The target is a bacterial Activator of Hsp90 ATPase homologue 1/2-like C-terminal domain-containing protein.

Target sequence: MNAVAQVVAKAEMLIRRPIAEVFEAFVDPAITARFWFSRGDARLEAGKRLRWHWDMYGVSQEIEVKDLQTNRRILIEWPNGDSNPSQVEWLFEELPGAGTFVSIRNSGFVGTPEEVIPRVVDATEGFTLVLAGLKACLEHGIALNLVADRFPRGLDG

Starting minibinder sequence: SPPLRVKIRRVSEKEYELKVGDAEVVAIKQRRGFRVQMKPAGNSQMFLVDKKGVLRKSVANLPWRRVKAVIEALMKVQ

Folding the sequences together gives this model.
Amino acid sequence: MNAVAQVVAKAEMLIRRPIAEVFEAFVDPAITARFWFSRGDARLEAGKRLRWHWDMYGVSQEIEVKDLQTNRRILIEWPNGDSNPSQVEWLFEELPGAGTFVSIRNSGFVGTPEEVIPRVVDATEGFTLVLAGLKACLEHGIALNLVADRFPRGLDG
Amino acid sequence: SPPLRVKIRRVSEKEYELKVGDAEVVAIKQRRGFRVQMKPAGNSQMFLVDKKGVLRKSVANLPWRRVKAVIEALMKVQ
Repeated sequence: MNAVAQVVAKAEMLIRRPIAEVFEAFVDPAITARFWFSRGDARLEAGKRLRWHWDMYGVSQEIEVKDLQTNRRILIEWPNGDSNPSQVEWLFEELPGAGTFVSIRNSGFVGTPEEVIPRVVDATEGFTLVLAGLKACLEHGIALNLVADRFPRGLDG
Repeated sequence: SPPLRVKIRRVSEKEYELKVGDAEVVAIKQRRGFRVQMKPAGNSQMFLVDKKGVLRKSVANLPWRRVKAVIEALMKVQ
């Protein structure tokens, strides 16, 4: 196998809104909380650390903003106190006459294929639901609660 | 880095408490696996793992070294 092959989780979607609006929806936690986490401590800003909260699950995590290029790119790391941070990258592309194409990539998974594949599948599902919620929110003004509804009764089933 | 030591205690028929480094963990045994809450210093996590030790869902980033140690301990007690 080639030495640099790396498995990444990827979710992509056209959002039929202007690129500045779509980009801002991920930068301003008051907007992001309508479709993803329940609250964030601050706007994204390059070089800053801040905390996202999924209050519906009692989960919170510090993130570090590594890069922020207006209307083009967001890059974060999920520092967790261990040596295994992962990275999440957003890329935004204006499609004239159509809207904004958003690509989200989550990388940095280490382990055997049997350990990594389920984690990549889970992350892909998660970011796809985030993009679907964003689409409903920005295009139609509808809150779908997709993140909360992912675990309605835990694992029973 | 030093080996991770996992302490595990059955609290009830379906509930376990674990400790991994400074992380405190509660696991609830369910029909198809475990629902796990983990509260390490600074960050918390929730995930679901099946009876074969395969991750099924998580909320956010997982500190995989600790999560793997918890999963391994749970597979031994089921």

Every structure and binding outcome here is a computed prediction, with no measurement behind it.

## Round 1: Q37->P and A60->Y

The binder with Q37->P and A60->Y is predicted to fall far short of the parent sequence, here the starting design. In the parent, Q37 on strand 4 hydrogen-bonds to the backbone of target Y57, and loop residue A60 rests against target W54 and Q61. The variant cannot be placed reliably on the target. Proline may disturb the strand and tyrosine may be too bulky, but their effects are not separated. Neither is kept.

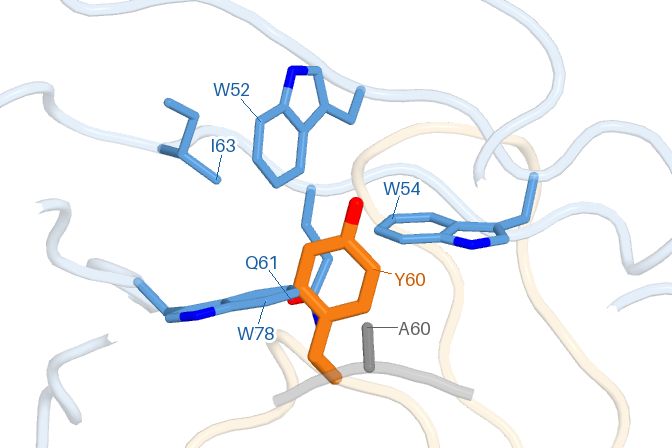
A60->Y near target W54, Q61 and W78, with the variant overlaid on the parent's pose, the old side chain gray, the new one orange and target residues blue. Dashes in these pictures mark polar contacts in a single prediction; the text counts only contacts that most of the models share.

## Round 2: L55->V and R56->L

With L55->V and R56->L in place, predicted binding is about the same as for the parent sequence. Binder loop residue L55 lies against target R119, whereas the shorter valine only grazes target P118. Position 56 brushes target D122 with either side chain. Elsewhere, binder R35 gains a salt bridge to target D156 while binder M46 leaves target Y57 and F151, so gains and losses may cancel. The parent stays.

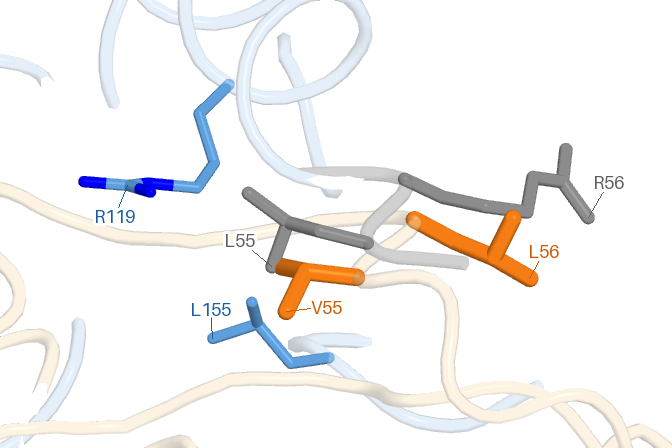
L55->V and R56->L, shown with target R119 and L155.

## Round 3: G42->Y and K57->N

After G42->Y and K57->N, the modelled interface is far less stable. In the parent, the backbone of loop residue G42 hydrogen-bonds to target R51, while K57 bonds to the backbone of target R150 and leans on F151. No dependable pose emerges for the variant. The loop may need glycine's flexibility, or asparagine may be too short to replace lysine. Both mutations are dropped.

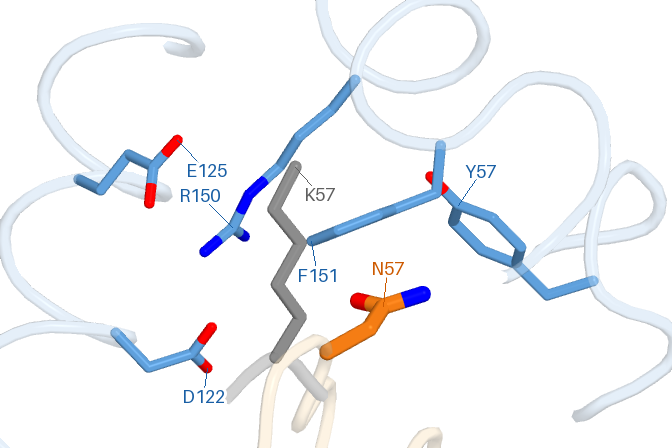
K57->N among target Y57, D122, R150 and F151.

## Round 4: A60->P

A60->P is predicted to destabilize the complex severely. The binder's alanine fits against target W54 and Q61, and with proline there is no trustworthy bound arrangement. This mutation comes alone, so position 60 is itself sensitive. Proline restricts the backbone and removes its amide hydrogen, which may distort the loop where it meets the target. Alanine stays.

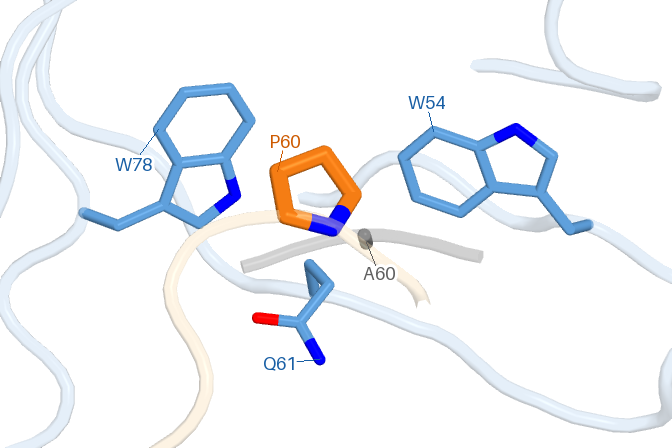
A60->P beside target W54, Q61 and W78.

## Round 5: K57->R

For K57->R, the predicted outcome is a loss of affinity. Arginine in this binder loop still touches target F151 and still holds a positive charge near target R150, but it loses lysine's hydrogen bond to the R150 backbone. Keeping the repulsion without that bond is a likely cost, which a new bond from binder Q45 to target Q61 apparently does not repay. The parent is unchanged.

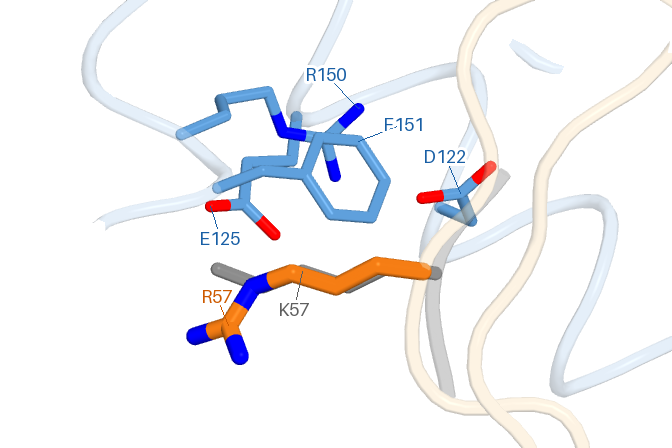
K57->R with target D122, E125, R150 and F151.

## Round 6: Q45->V and W64->Y

The binder with Q45->V and W64->Y underperforms the parent sequence by a wide predicted margin. In the parent, Q45 on strand 5 only skims target V59 and Q61, while W64 on helix 1 lies against target E115 and R119. The variant has no reliable placement. Losing tryptophan's broad ring against those long side chains is a plausible cause, though valine may contribute. Neither is carried forward.

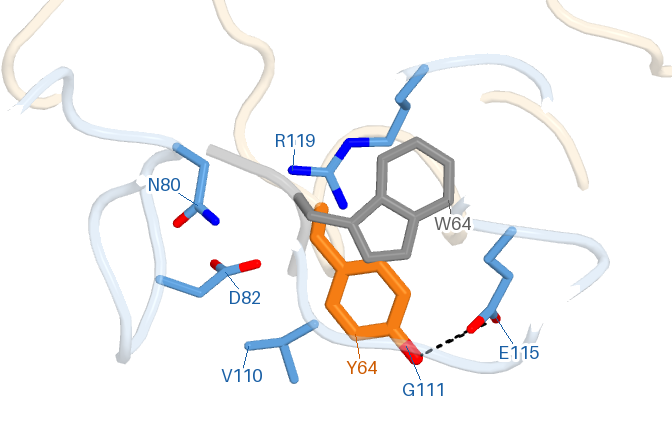
W64->Y near target N80, D82, E115 and R119.

## Round 7: N43->L

With N43->L in place, computed binding is much weaker than for the parent sequence. Binder N43, on strand 5, sits against target Q61 and hydrogen-bonds to the backbone of target E62. Leucine is similar in size but its side chain cannot make that bond, and the variant finds no convincing pose. This suggests that the site needs a polar group. Asparagine stays.

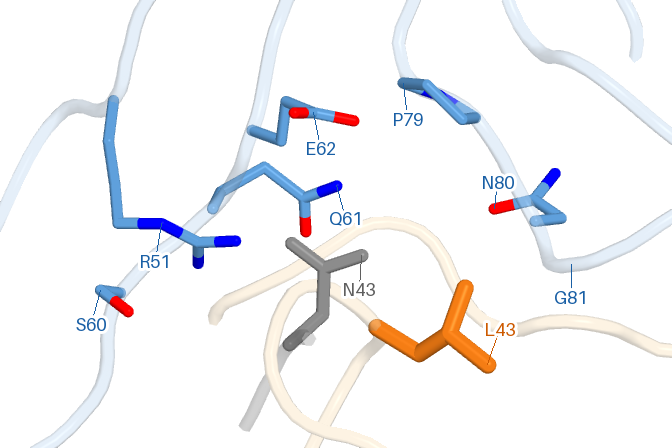
N43->L among target R51, Q61, E62 and P79.

## Round 8: K29->E and K57->F

After K29->E and K57->F, the modelled interface is far more stable. Binder position 29, on strand 3, has no lasting target contact before or after. At loop position 57, phenylalanine gives up lysine's hydrogen bond but nestles against target Y57, R150 and F151. An uncharged ring plausibly suits these aromatic neighbours and relieves the repulsion from R150.

Binder R31 also gains hydrogen bonds and packing with target D156, while binder M46 and V59 leave target F151 and binder S58 loses its bond to target R150. The contacts point toward F57, but a contribution from E29 cannot be excluded. Both mutations enter the parent sequence.

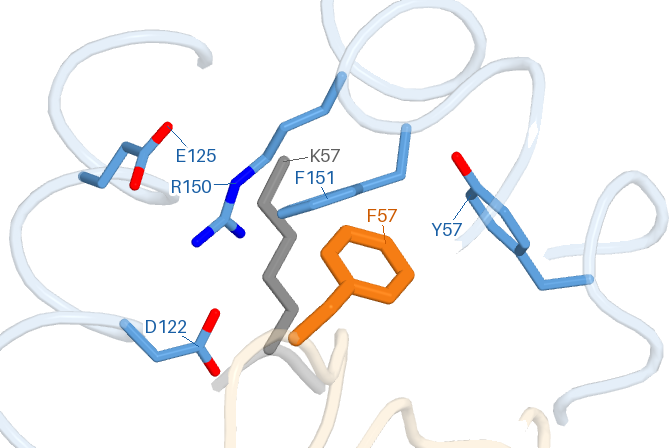
K57->F among target Y57, D122, R150 and F151.

## Round 9: Q30->K

Q30->K is predicted to destabilize the complex relative to the new parent. Binder loop residue Q30 hydrogen-bonds to the backbone of target L155 and touches both L155 and D156. Lysine retains only the D156 contact, with no salt bridge despite the opposite charges, and binder L48 loses touch with target G154. Glutamine's fit to the backbone seems more useful here than added charge, and Q30 stays.

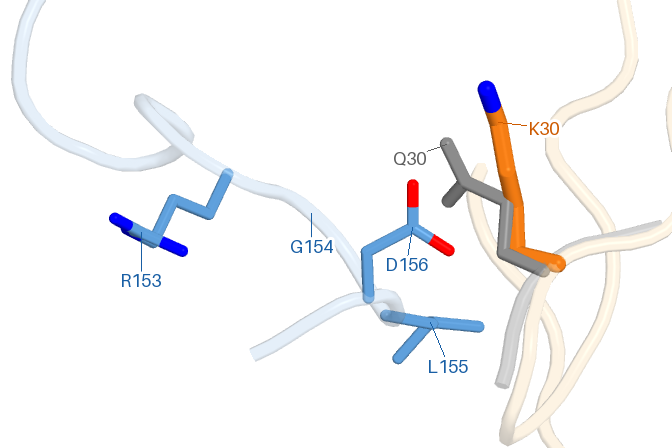
Q30->K along target R153, G154, L155 and D156.

## Round 10: R32->P and F57->D

For R32->P with F57->D, the prediction is a large loss of affinity. In the parent, loop residue R32 hydrogen-bonds with the backbone of target L155 and G157, and F57 lies against target Y57, R150 and F151. The variant cannot be positioned with confidence. Aspartate might complement R150 but sacrifices the aromatic packing, and proline may disrupt the backbone pairing. Either could explain the loss, and both are discarded.

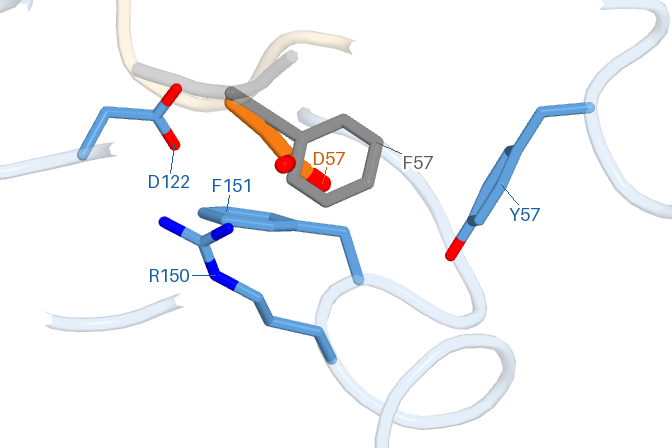
F57->D near target Y57, D122, R150 and F151, with the variant overlaid on the parent's pose.

## Round 11: P40->Y

The binder with P40->Y is predicted to outbind the parent sequence. Proline at this strand 4 position makes no persistent target contact. Tyrosine reaches target G81, resting on it and hydrogen-bonding to its backbone, which a glycine leaves accessible. The added contact probably helps, and removing proline may also ease the strand. Y40 joins the parent sequence.

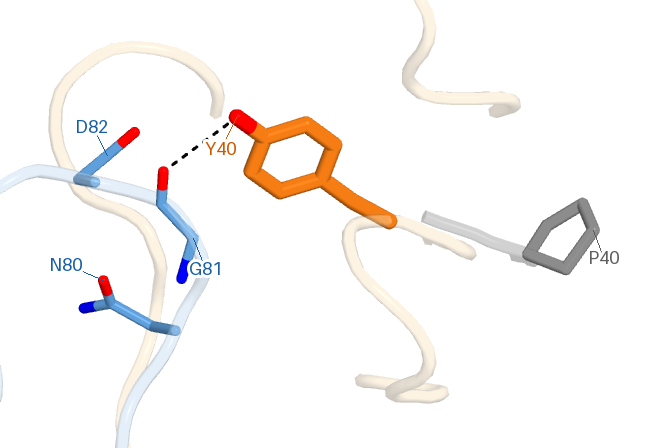
P40->Y beside target N80, G81 and D82, with the earlier binder overlaid on the new pose.

## Round 12: Q30->N and G42->F

With Q30->N and G42->F in place, predicted binding is far weaker than for the parent sequence. The parent's Q30 bonds to the backbone of target L155, and its G42 backbone bonds to target R51. No reliable complex emerges for the variant. Asparagine may lack the reach, and an aromatic residue at 42 again accompanies a steep drop, although neither this round nor round 3 isolates it. The parent stays.

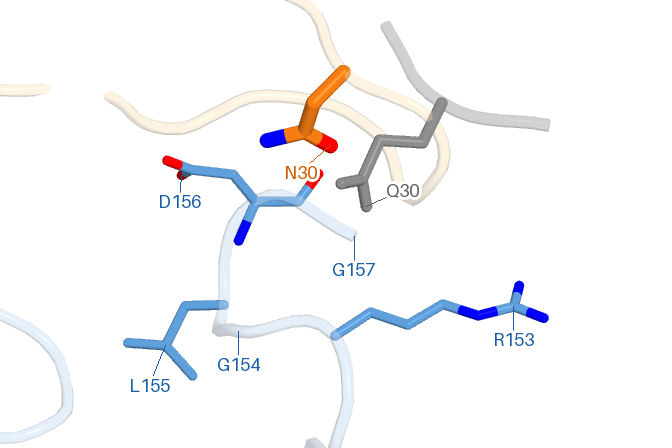
Q30->N along target R153 through G157.

## Round 13: F34->D and A60->L

The interface after F34->D and A60->L is expected to be much less stable. Binder F34, on strand 4, only grazes target L155, while A60 is tucked against target W54, Q61 and W78. The variant's placement is uncertain. Leucine may overfill the site, consistent with the tyrosine and proline variants at 60, but aspartate at 34 could also unsettle the binder's fold. Neither is kept.

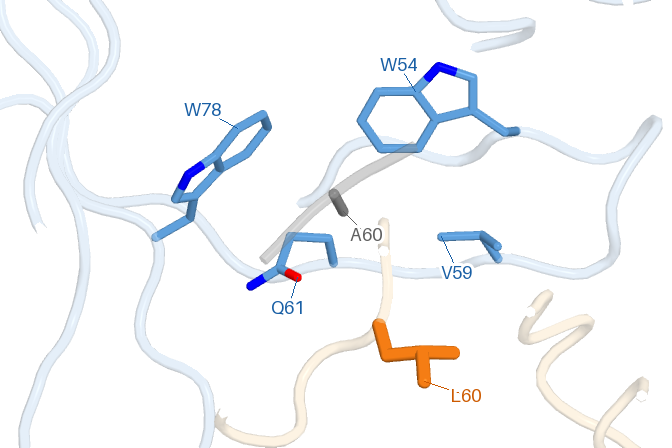
A60->L among target W54, V59, Q61 and W78, with the variant overlaid on the parent's pose.

## Round 14: R32->F and L62->T

R32->F and L62->T leave the predicted stability of the complex about unchanged. Binder F32 preserves the main-chain pairing with target L155, trading arginine's hydrogen bond to G157 for contact with D156. In another binder loop, T62 loses the backbone bond that L62 makes to target N80. Binder Q30 gains contacts with target R153 and G154, which may offset the losses. The parent is retained.

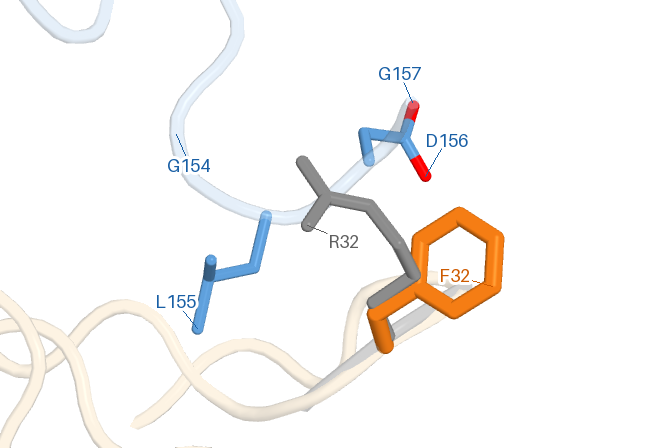
R32->F along target G154, L155, D156 and G157.

## Round 15: R31->I and P63->I

For R31->I with P63->I, the prediction is no appreciable change in affinity. Binder I31 keeps the main-chain bonds to target L155 and D156 but lacks arginine's side-chain bonds to D156 and G157. At loop position 63, isoleucine extends the contact from target N80 to P79 and G81, while binder Y40 stops packing against G81. Contacts seem to be redistributed with little net benefit, and neither mutation is adopted.

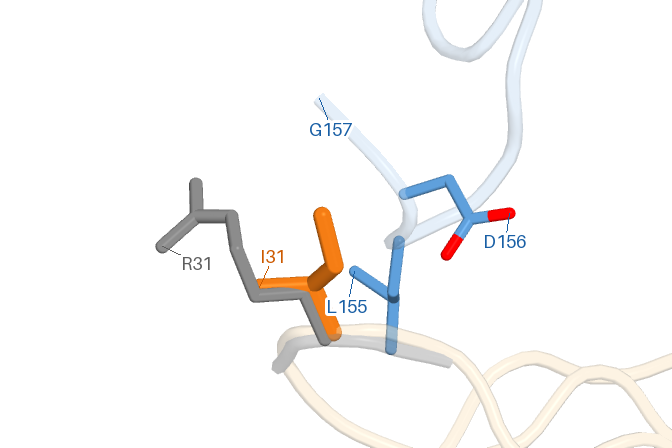
R31->I beside target L155, D156 and G157.

## Round 16: R31->P and S44->A

The binder with R31->P and S44->A roughly matches the parent sequence in predicted binding. On strand 5, alanine keeps serine's main-chain bond with target S60, which needs no hydroxyl. Proline at 31 loses arginine's hydrogen bonds to target L155, D156 and G157 and merely rests on D156. Binder Q30 gains a bond to target R153, but the contacts do not fully explain this tolerance. The parent stays.

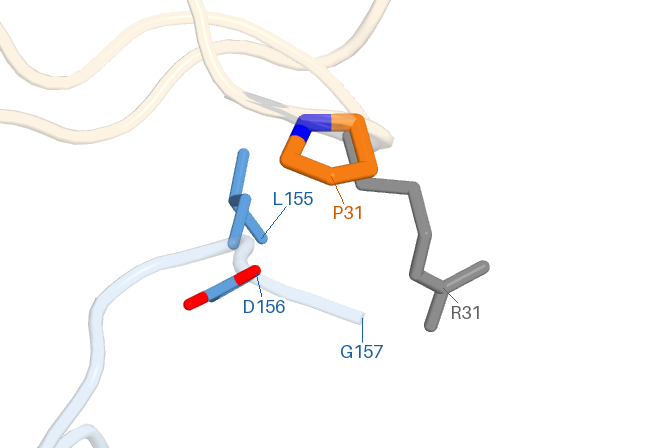
R31->P beside target L155, D156 and G157.

## Round 17: G33->L

With G33->L in place, modelled binding is far weaker than for the parent sequence. Binder G33 makes only glancing contact with target L155, and the variant has no dependable pose, so direct contacts explain little. Glycine may permit a turn that presents binder residues 30 to 32 to the target, or there may be no room for leucine. G33 is retained.

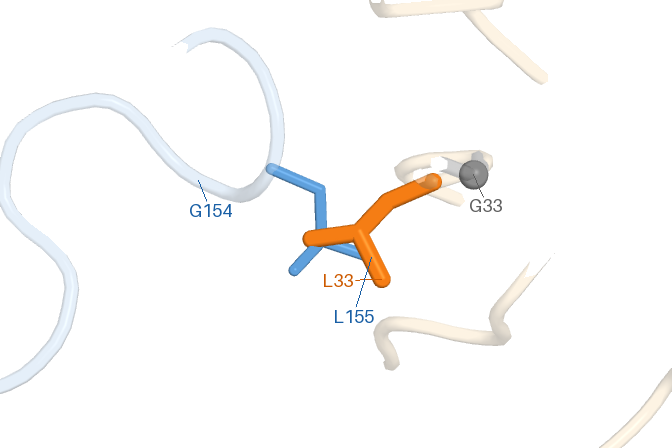
G33->L near target G154 and L155, with the variant overlaid on the parent's pose.

## Round 18: K68->Q

After K68->Q, the modelled interface is plausibly as stable as before. Binder K68, on helix 1, lies against target E115 and forms a salt bridge with it, and glutamine substitutes a hydrogen bond. A neutral polar partner appears sufficient here. The mutation is not carried forward.

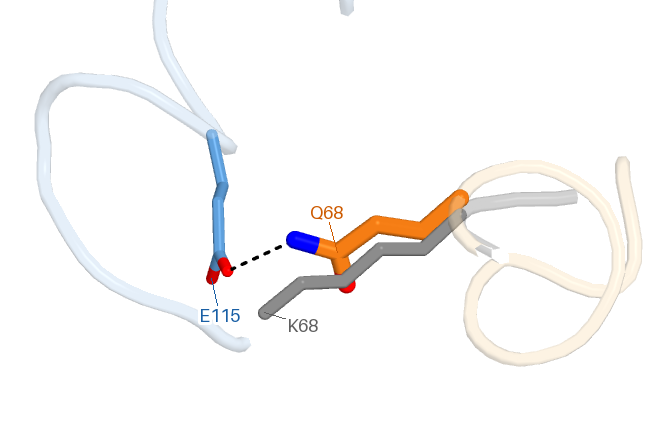
K68->Q beside target E115.

## What the predictions favor

The best design is the parent established in round 11. It carries K29->E, P40->Y and K57->F, and is predicted to bind far better than the starting design.

Final sequence: SPPLRVKIRRVSEKEYELKVGDAEVVAIEQRRGFRVQMKYAGNSQMFLVDKKGVLRFSVANLPWRRVKAVIEALMKVQ

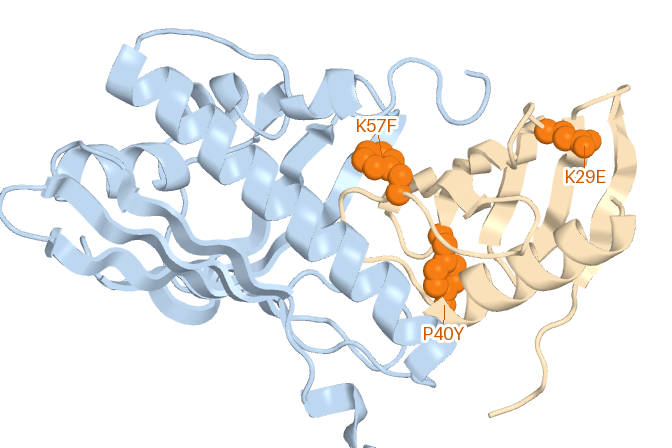
The final complex, with the target pale blue, the binder pale orange and the side chains from K29->E, P40->Y and K57->F as orange spheres.

The predictions favor a binder whose loop presents an aromatic ring at 57 to target Y57, R150 and F151, although that gain is seen only alongside E29. The same loop favors a small residue at 60 against target W54, Q61 and W78. Single mutations support side chains that hydrogen-bond to the target's backbone: glutamine at 30 for L155, tyrosine at 40 for G81, and asparagine at 43 for E62 and P79. Binder S58 and R66 also engage target D122 and D82, respectively, but remain untested.

There is more freedom at binder 31, 32 and 44, which make many of their contacts through the main chain, and at 55, 56, 62 and 63. Either lysine or glutamine at 68 serves target E115.

The predictions argue against lysine at binder 30, leucine at 33 or 43, arginine at 57 and proline at 60. On the less direct evidence of paired mutations, they also favor keeping binder Q37, G42 and W64, and avoiding bulk at 60 and short polar side chains at 57.